Side chains at a nanobody interface with a winged helix-turn-helix protein

The target is a winged helix-turn-helix domain-containing protein from Eubacteriales.

Target sequence, possibly one domain of the protein: MDKLDYAILNVLQENQCFRKIQAITRNDIMNVLEIKKVTLHRRVNQLVLSGYIAKGLHEGREHTYYITDIGLKLLEEELG

Starting nanobody, numbered sequentially rather than by an antibody scheme: QVQLQESGGGLVQAGGSLRLSCAASGNIGSIDVAGWYRQAPGKEREFVAGIVDGGTTYADSVKGRFTISRDNAKNTVYLQMNSLKPEDTAVYYCAAPFYGDYDIYWGQGTQVTVSS

Backbone model:
């Protein structure tokens, strides 16, 4: 976990993306963080595979993401 | 095309053990990041375990009983499942991204059935 990974988790927490219906797209995350799409795409996949974030409901053809309880626990440990 | 091949599923009595394997095939490179998910009948697919850069993450329901590992020489990811319970019954899927791919590749799944 590096600074970018925590930043992605923080965006989801601060935007209250805790459930499938509250999930936001990769583009939404990219716009908040102002980072390159390729960099974000790779990190989102890593966070999904680690169980820190999960896929929500589709927005058209786009996947959406929300932070899981495992991801929230990780943020609490980093802040605490 | 990228293919992930799960193996090692089957029928086992409660308290038993199984070792699942996930091998990547095709011209795709190494599995550096991988995860195991499972789906029981009538339920959504749920996270089981993940491995990223040597770090491991587990769902609370399997922590202490399941171990994810990787063998770089064989380009294979394993899930060692100990102290199996009937509630572990599910189709188990491995998943991995490849070559900076924008998508995660999923295997076809392997059935694990734990009888009481």
């Amino acid at each position: 976990m590096d600074k970018l990974d925590y930043a992605i988790l923080n965006v989801l927490q601060e935007n209250q993306c805790f459930r499938k219906i509250q999930a936001i797209t990769r583009n939404d995350i990219m716009n908040v963080l102002e980072i390159k799409k390729v960099t974000l795409h790779r990190r989102v996949n890593q966070l999904v595979l680690s169980g820190y974030i999960a896929k929500g409901l589709h927005e058209g053809r786009e996947h959406t993401y929300y932070i899981t309880d495992i991801g929230l626990k990780l943020l609490e440990e980093e802040l605490g | 095309q990228v293919q992930l091949q799960e193996s090692g599923g089957g029928l086992v009595q409660a308290g038993g053990s199984l070792r699942l394997s996930c091998a990547a095939s095709g011209n795709i490179g190494s599995i550096d990041v991988a995860g195991w998910y499972r789906q029981a009948p009538g339920k959504e697919r749920e996270f089981v375990a993940g491995i990223v850069d040597g770090g491991t993450t587990y769902a609370d329901s399997v922590k202490g009983r399941f171990t994810i590992s990787r063998d770089n020489a064989k380009n294979t990811v394993y899930l060692q499942m100990n102290s199996l319970k009937p509630e572990d019954t599910a189709v188990y899927y491995c998943a991995a991204p490849f070559y900076g791919d924008y998508d995660i590749y999923w295997g076809q799944g392997t059935q694990v059935t734990v009888s009481s």

All structures and binding effects described here are predicted by computation, and none has been measured.

The first variant carries D103H in the binder's CDR3, and it is predicted to be deleterious. Asp103 only grazes target Asn45, yet with histidine there the nanobody cannot be placed reliably on the target. The lost negative charge may matter, but so light a contact does not explain the result. The starting design remains the running best.

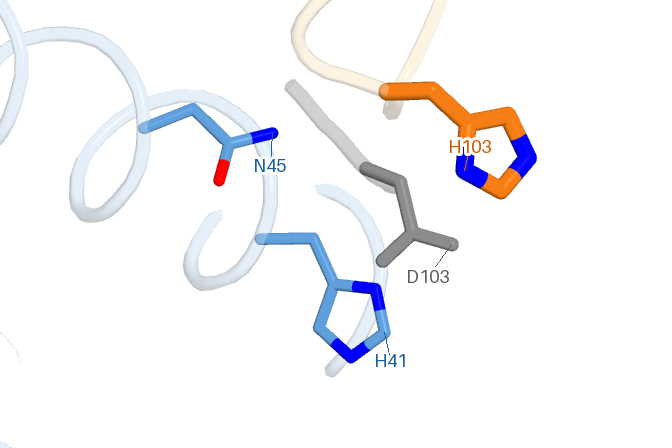
D103H is shown near target His41 and Asn45, with the old side chain in gray, the new one in orange and target residues in blue. Only one of the repeated predictions is pictured each time, with dashes for its possible hydrogen bonds; the description keeps to bonds found in a majority of the models.

P97L, also in CDR3, is predicted to be beneficial. Pro97 rests against target Leu49, whereas leucine lies against Arg42 and Gln46 on the same target helix. Other binder residues gain too: Asp32 forms a salt bridge with Arg42 and a hydrogen bond to Gln46, and the backbone of Phe98 bonds to Arg42. Binder Thr57 loses its contact with target Ser50, and binder Tyr102 its backbone bond to target Arg26. Leucine plausibly covers the nonpolar stems of the long polar side chains, while removing proline lets the loop adjust. This variant becomes the running best.

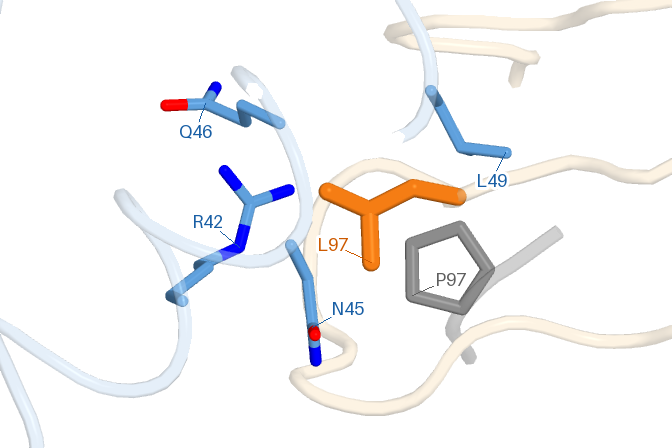
P97L is shown with target Arg42, Asn45, Gln46 and Leu49.

In CDR2, V52F is predicted to be helpful. The valine makes no lasting contact, but phenylalanine reaches target Ser50 and the target's own Tyr52, and binder Thr57 now meets target Ile70. The larger ring appears to span a gap that valine leaves open. Phe52 is carried forward.

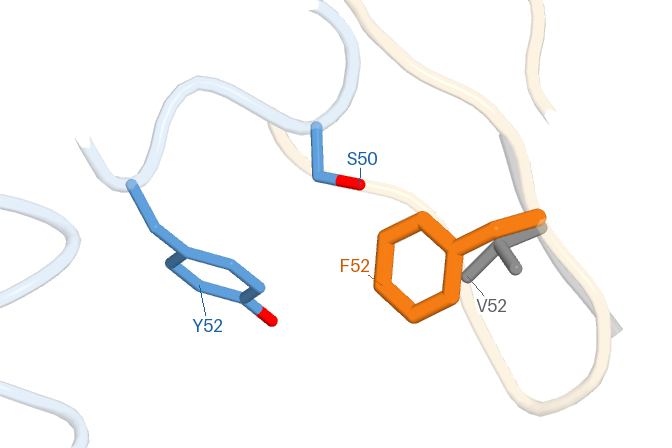
V52F is shown with target Ser50 and Tyr52.

Combining D32Q and G35Y in CDR1 with A96M in CDR3 is predicted to be severely damaging. No dependable binding arrangement emerges. Glutamine cannot keep the salt bridge from Asp32 to target Arg42, and binder Gly35 and Ala96 both skim target Leu49, where large side chains may not fit. Any of these could be responsible, and none is kept.

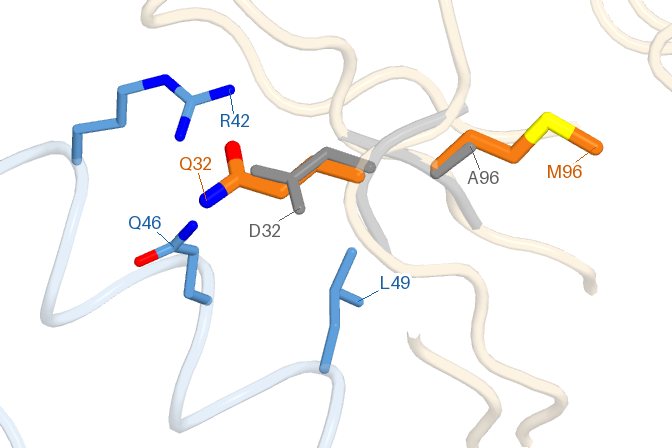
D32Q and A96M are laid onto the earlier design's pose, beside target Arg42, Gln46 and Leu49.

The next variant has G29S in CDR1, Y58F in CDR2 and Y102L in CDR3, a set predicted to be advantageous. Position 29 has no stable contact before or after, and position 58 stays at the fringe of target Ile70. Leu102 keeps the tyrosine's packing against target Val38 and Arg42 and its backbone bond to Asn45, but loses the one to His41. An aliphatic side chain may suit this patch, although the contacts show no obvious gain and cannot assign the credit. All three enter the running best.

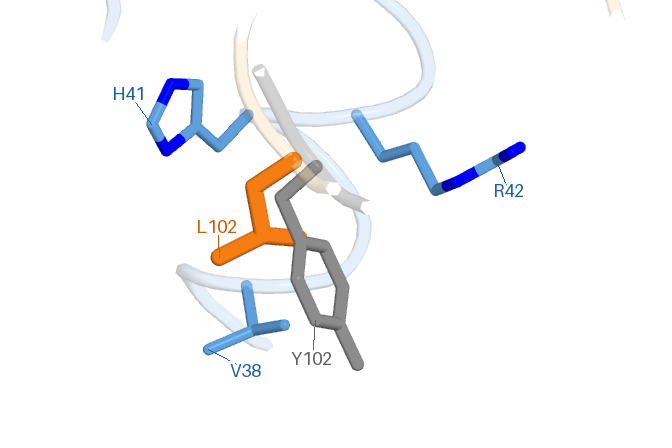
Y102L is shown with target Val38, His41 and Arg42.

Making F52V, F58Y and L102Y together is predicted to be harmful. Each restores a starting residue. Val52 gives up the contacts with target Ser50 and Tyr52, binder Tyr58 remains peripheral, and binder Tyr102 recovers its backbone bond to target His41. Losing the ring at 52 is a likely contributor, since adding it alone is predicted to help. The running best stands.

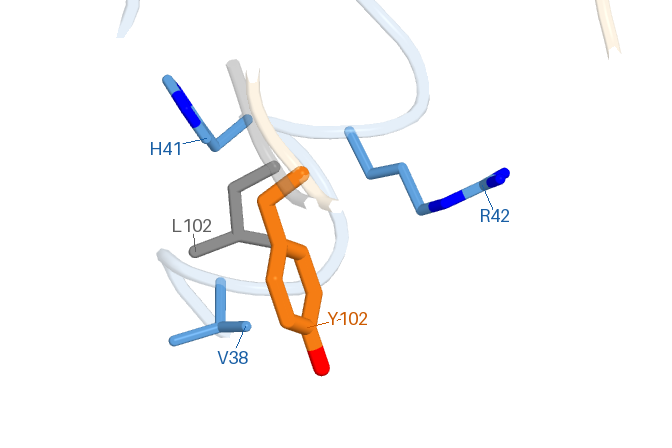
L102Y is shown with target Val38, His41 and Arg42.

A variant with G35Y, A96G and L97K is predicted to be strongly deleterious, and its position on the target is uncertain. In the running best, Leu97 sits against target Arg42, Asn45 and Gln46, so lysine would bring a positive charge close to the arginine. Tyrosine at 35 may crowd target Leu49, and glycine at 96 may loosen the base of CDR3. G35Y has now appeared in two such variants, but never alone, so it is only a suspect. The set is discarded.

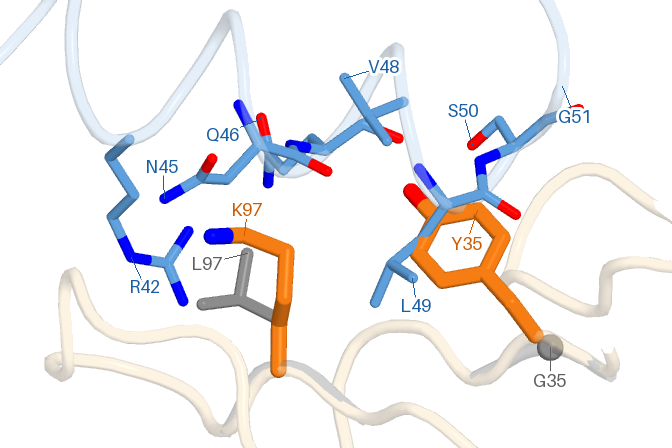
L97K and G35Y are laid onto the earlier design's pose, with target residues including Arg42, Asn45, Gln46 and Leu49.

F52Y, F98E and L102G are jointly predicted to be damaging. The binder's new Tyr52 keeps its contacts with target Ser50 and Tyr52 and adds a hydrogen bond to the latter. However, Glu98 loses the backbone bond to target Arg42, and Gly102, while bonding through its backbone to target His41 and Asn45, has no side chain to cover Val38 and Arg42. The CDR3 losses probably outweigh the added bonds. Notice also that placing a glutamate near an arginine does not guarantee a salt bridge. The running best is unchanged.

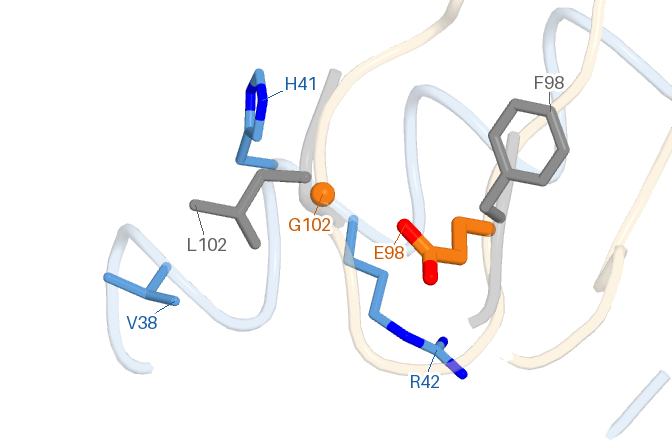
L102G and F98E are shown with target Val38, His41 and Arg42.

On its own, L97P is predicted to be very harmful. Proline returns to target Leu49 and gives up Arg42, Asn45 and Gln46. Binder Asp32 loses both its salt bridge and its hydrogen bond, and binder Phe98 loses its backbone bond. These are the interactions that arrive with P97L, which supports the idea that residue 97 organizes its neighbours around target Arg42. Leucine stays.

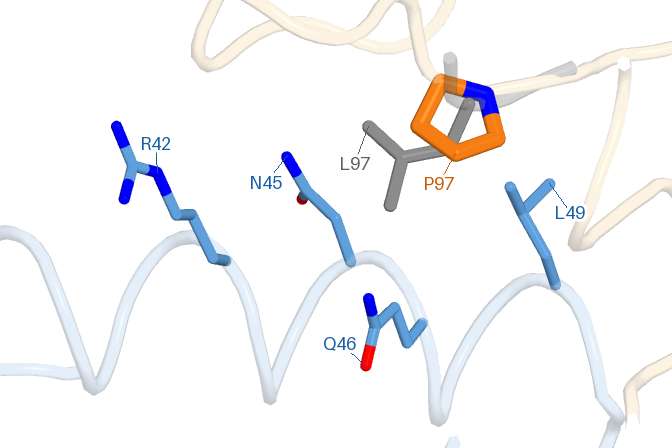
L97P is shown with target Arg42, Asn45, Gln46 and Leu49.

The combination of F52V, A95D and L102G is predicted to be highly deleterious, and it yields no trustworthy complex. It removes the ring that meets target Ser50 and Tyr52, along with the leucine that covers target Val38 and Arg42. It also puts a charge at the base of CDR3, where Ala95 brushes target Leu49 and an aspartate could be costly to bury. These effects cannot be separated here, and the variant is dropped.

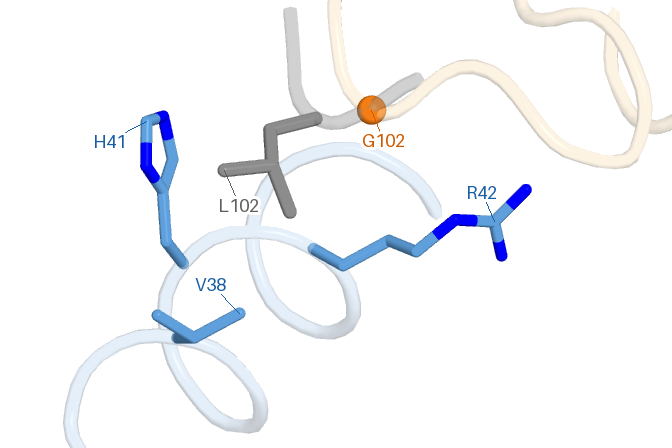
L102G is laid onto the earlier design's pose, beside target Val38, His41 and Arg42.

Y99F in CDR3 is predicted to be neutral. Either ring makes only glancing contact with target Arg42, so the hydroxyl seems to contribute little. The running best retains Tyr99.

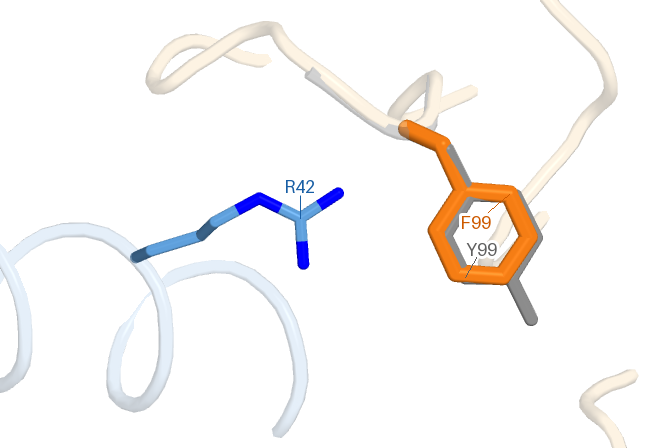
Y99F is shown with target Arg42.

Three CDR3 replacements, L97M, F98V and L102W, are together predicted to be harmful. Met97 keeps leucine's contacts and adds target Leu49, while Trp102 adds target His41. Against this, Val98 no longer makes the backbone bond to target Arg42, and binder Asp103 loses a hydrogen bond to His41 that it has in the running best. The broader packing apparently does not make up for the lost polar interactions. None of the three is adopted.

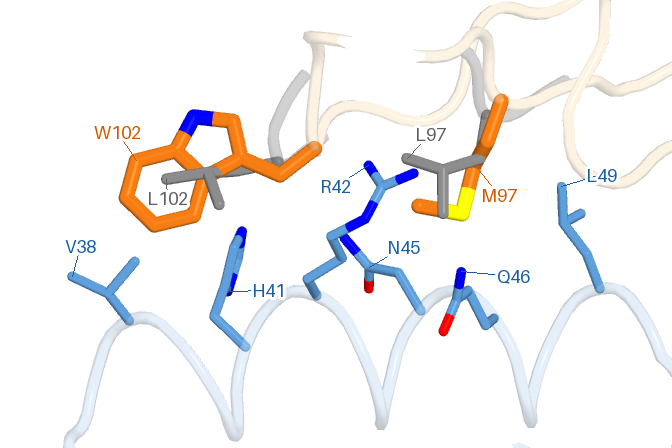
L97M and L102W are shown with target Val38, His41, Arg42, Asn45, Gln46 and Leu49.

In CDR2, T57F is predicted to be severely damaging. By now Thr57 hydrogen-bonds to the backbone of target Ser50 and nestles against target Tyr52 and Ile70. With phenylalanine, no credible docking is found. The ring cannot supply the hydroxyl's bond and is probably too large for the space, so threonine remains.

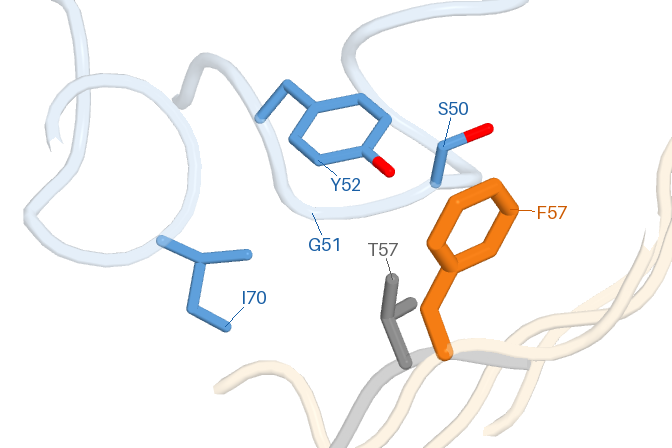
T57F is shown with target Ser50, Gly51, Tyr52 and Ile70.

G50V, also in CDR2, is predicted to be strongly deleterious. Binder Gly50 just reaches target Leu49, and valine leaves the binding geometry unresolved. A branched side chain may collide with the target or disturb neighbouring binder residues. A position with little contact does not necessarily have room to spare. Glycine is kept.

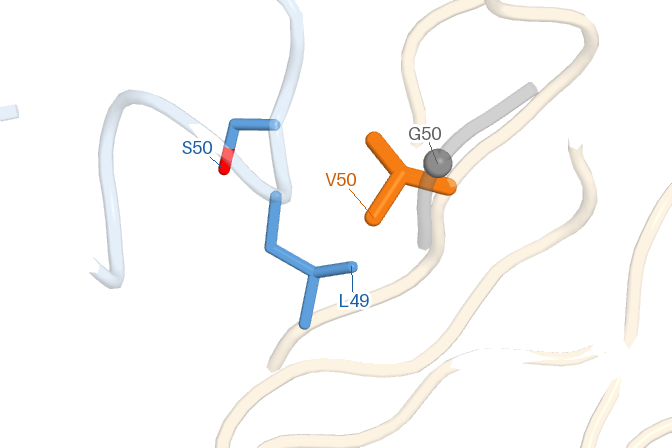
G50V is shown with target Leu49 and Ser50.

Taken alone, F58Y is predicted to be harmless, with no real change either way. Both rings only skirt target Ile70. This suggests that the earlier combinations involving position 58 owe their outcomes to their other replacements. Phe58 stays in the running best.

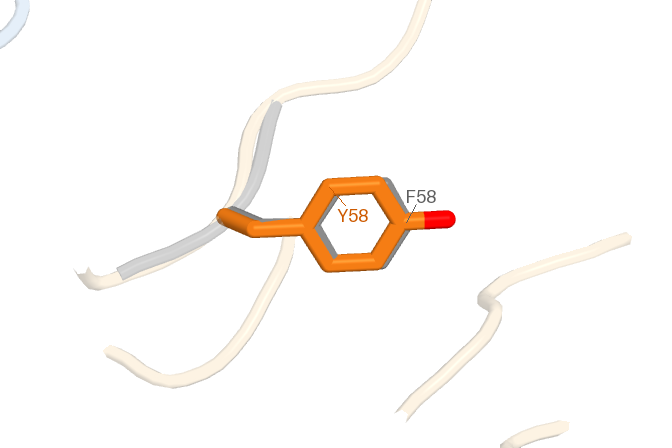
F58Y is shown with no target residue close enough to be drawn.

A CDR2 variant with D53G, G55K and T57S is predicted to be beneficial. Position 53 has no persistent contact in either form. Lys55, unlike the glycine before it, reaches target Met1 and Leu74, presumably using the hydrocarbon part of its side chain. Ser57 lets go of target Ile70 but preserves the bond to the backbone of target Ser50 and the contact with target Tyr52. Meanwhile binder Phe52 trades target Tyr52 for Met1 and Gln46. The wider footprint may explain the gain, though no single replacement can be credited. All three are carried forward.

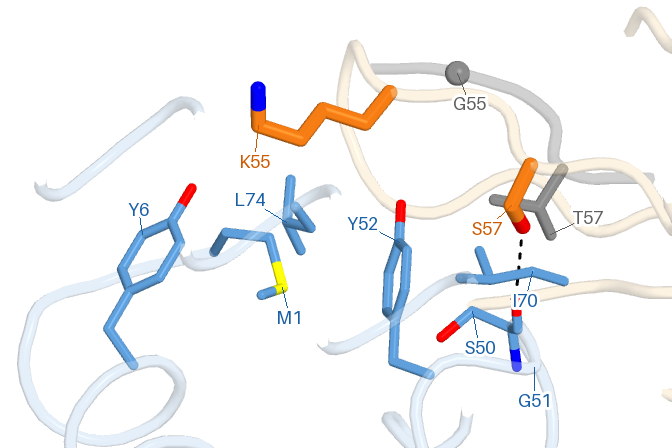
T57S and G55K are shown with target residues including Met1, Ser50, Tyr52, Ile70 and Leu74.

Together, F52L, L97Y and Y99R are predicted to be very harmful. Phe52 touches target Met1, Asp5, Gln46 and Ser50, of which leucine retains only Met1. Tyr97 keeps target Arg42 and Gln46 and adds Asn45, while Arg99 remains at the edge of Arg42, bringing like charges near each other. Elsewhere, binder Phe98 loses its bond to target Arg42, Leu102 its packing against target Val38, and Asp103 its bond to target His41. Both CDR2 and CDR3 therefore seem to fit less well, and the variant is set aside.

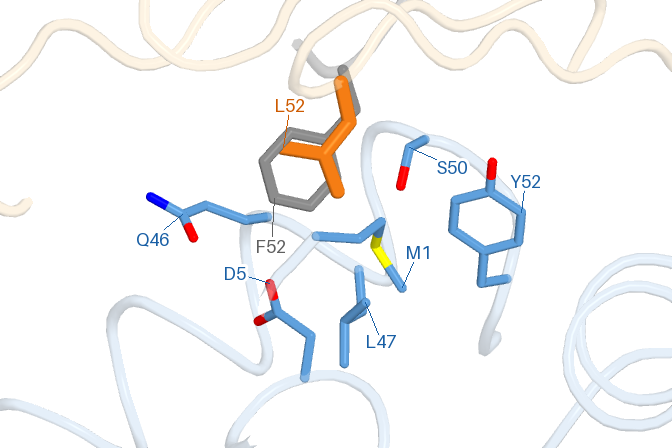
F52L is shown with target residues including Met1, Asp5, Gln46 and Ser50.

The best design overall carries G29S, V52F, D53G, G55K, T57S, Y58F, P97L and Y102L. Relative to the start, this set is predicted to be highly advantageous, and the interface is modelled with confidence.

Final sequence: QVQLQESGGGLVQAGGSLRLSCAASGNISSIDVAGWYRQAPGKEREFVAGIFGGKTSFADSVKGRFTISRDNAKNTVYLQMNSLKPEDTAVYYCAALFYGDLDIYWGQGTQVTVSS

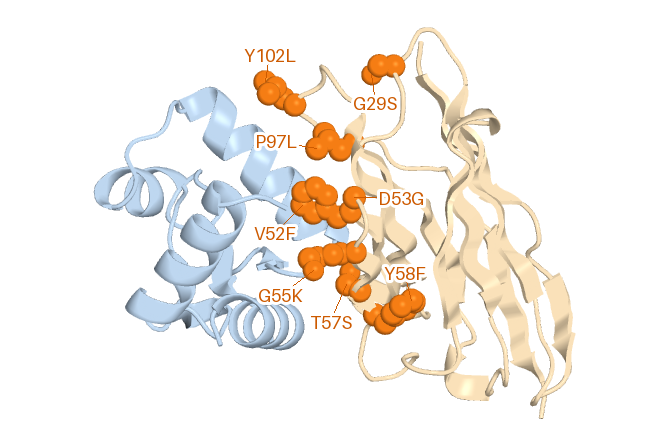
The whole final complex is shown with the target in pale blue, the binder in pale orange and the side chains that differ from the start as orange spheres.

The predictions favor a binder that combines packing and polar bonds along the target helix from Val38 to Ser50. The clearest preference is for leucine at binder position 97, against target Arg42 and Gln46, accompanied by an acidic Asp32 that pairs with Arg42. The backbones of binder Phe98 and Asp101 also bond to that arginine, and binder Asp103 bonds to target His41. Leucine at 102 covers target Val38 and Arg42, although its benefit is never isolated.

In CDR2, the predictions favor an aromatic ring at 52 and a small hydroxyl-bearing residue at 57 that can bond to the backbone of target Ser50. A long side chain at 55, reaching target Met1 and Leu74, is part of the preferred combination. The rest of the interface is inherited and untested: binder Val33 and Ile104 meet target Leu49, while in the framework Tyr37 bonds to the backbone of target Val48, Glu44 pairs with target Lys20, and Phe47 lies against target Ser50, Gly51 and Ile70.

Single replacements argue against proline at binder position 97, valine at 50 or 52, phenylalanine at 57 and histidine at 103. With less certainty, the combinations argue against bulk at 35 and 96, a charge at 95, positive residues near target Arg42, and replacing Phe98 or stripping the side chain from 102. At the peripheral positions 58 and 99, tyrosine and phenylalanine are predicted to serve about equally well.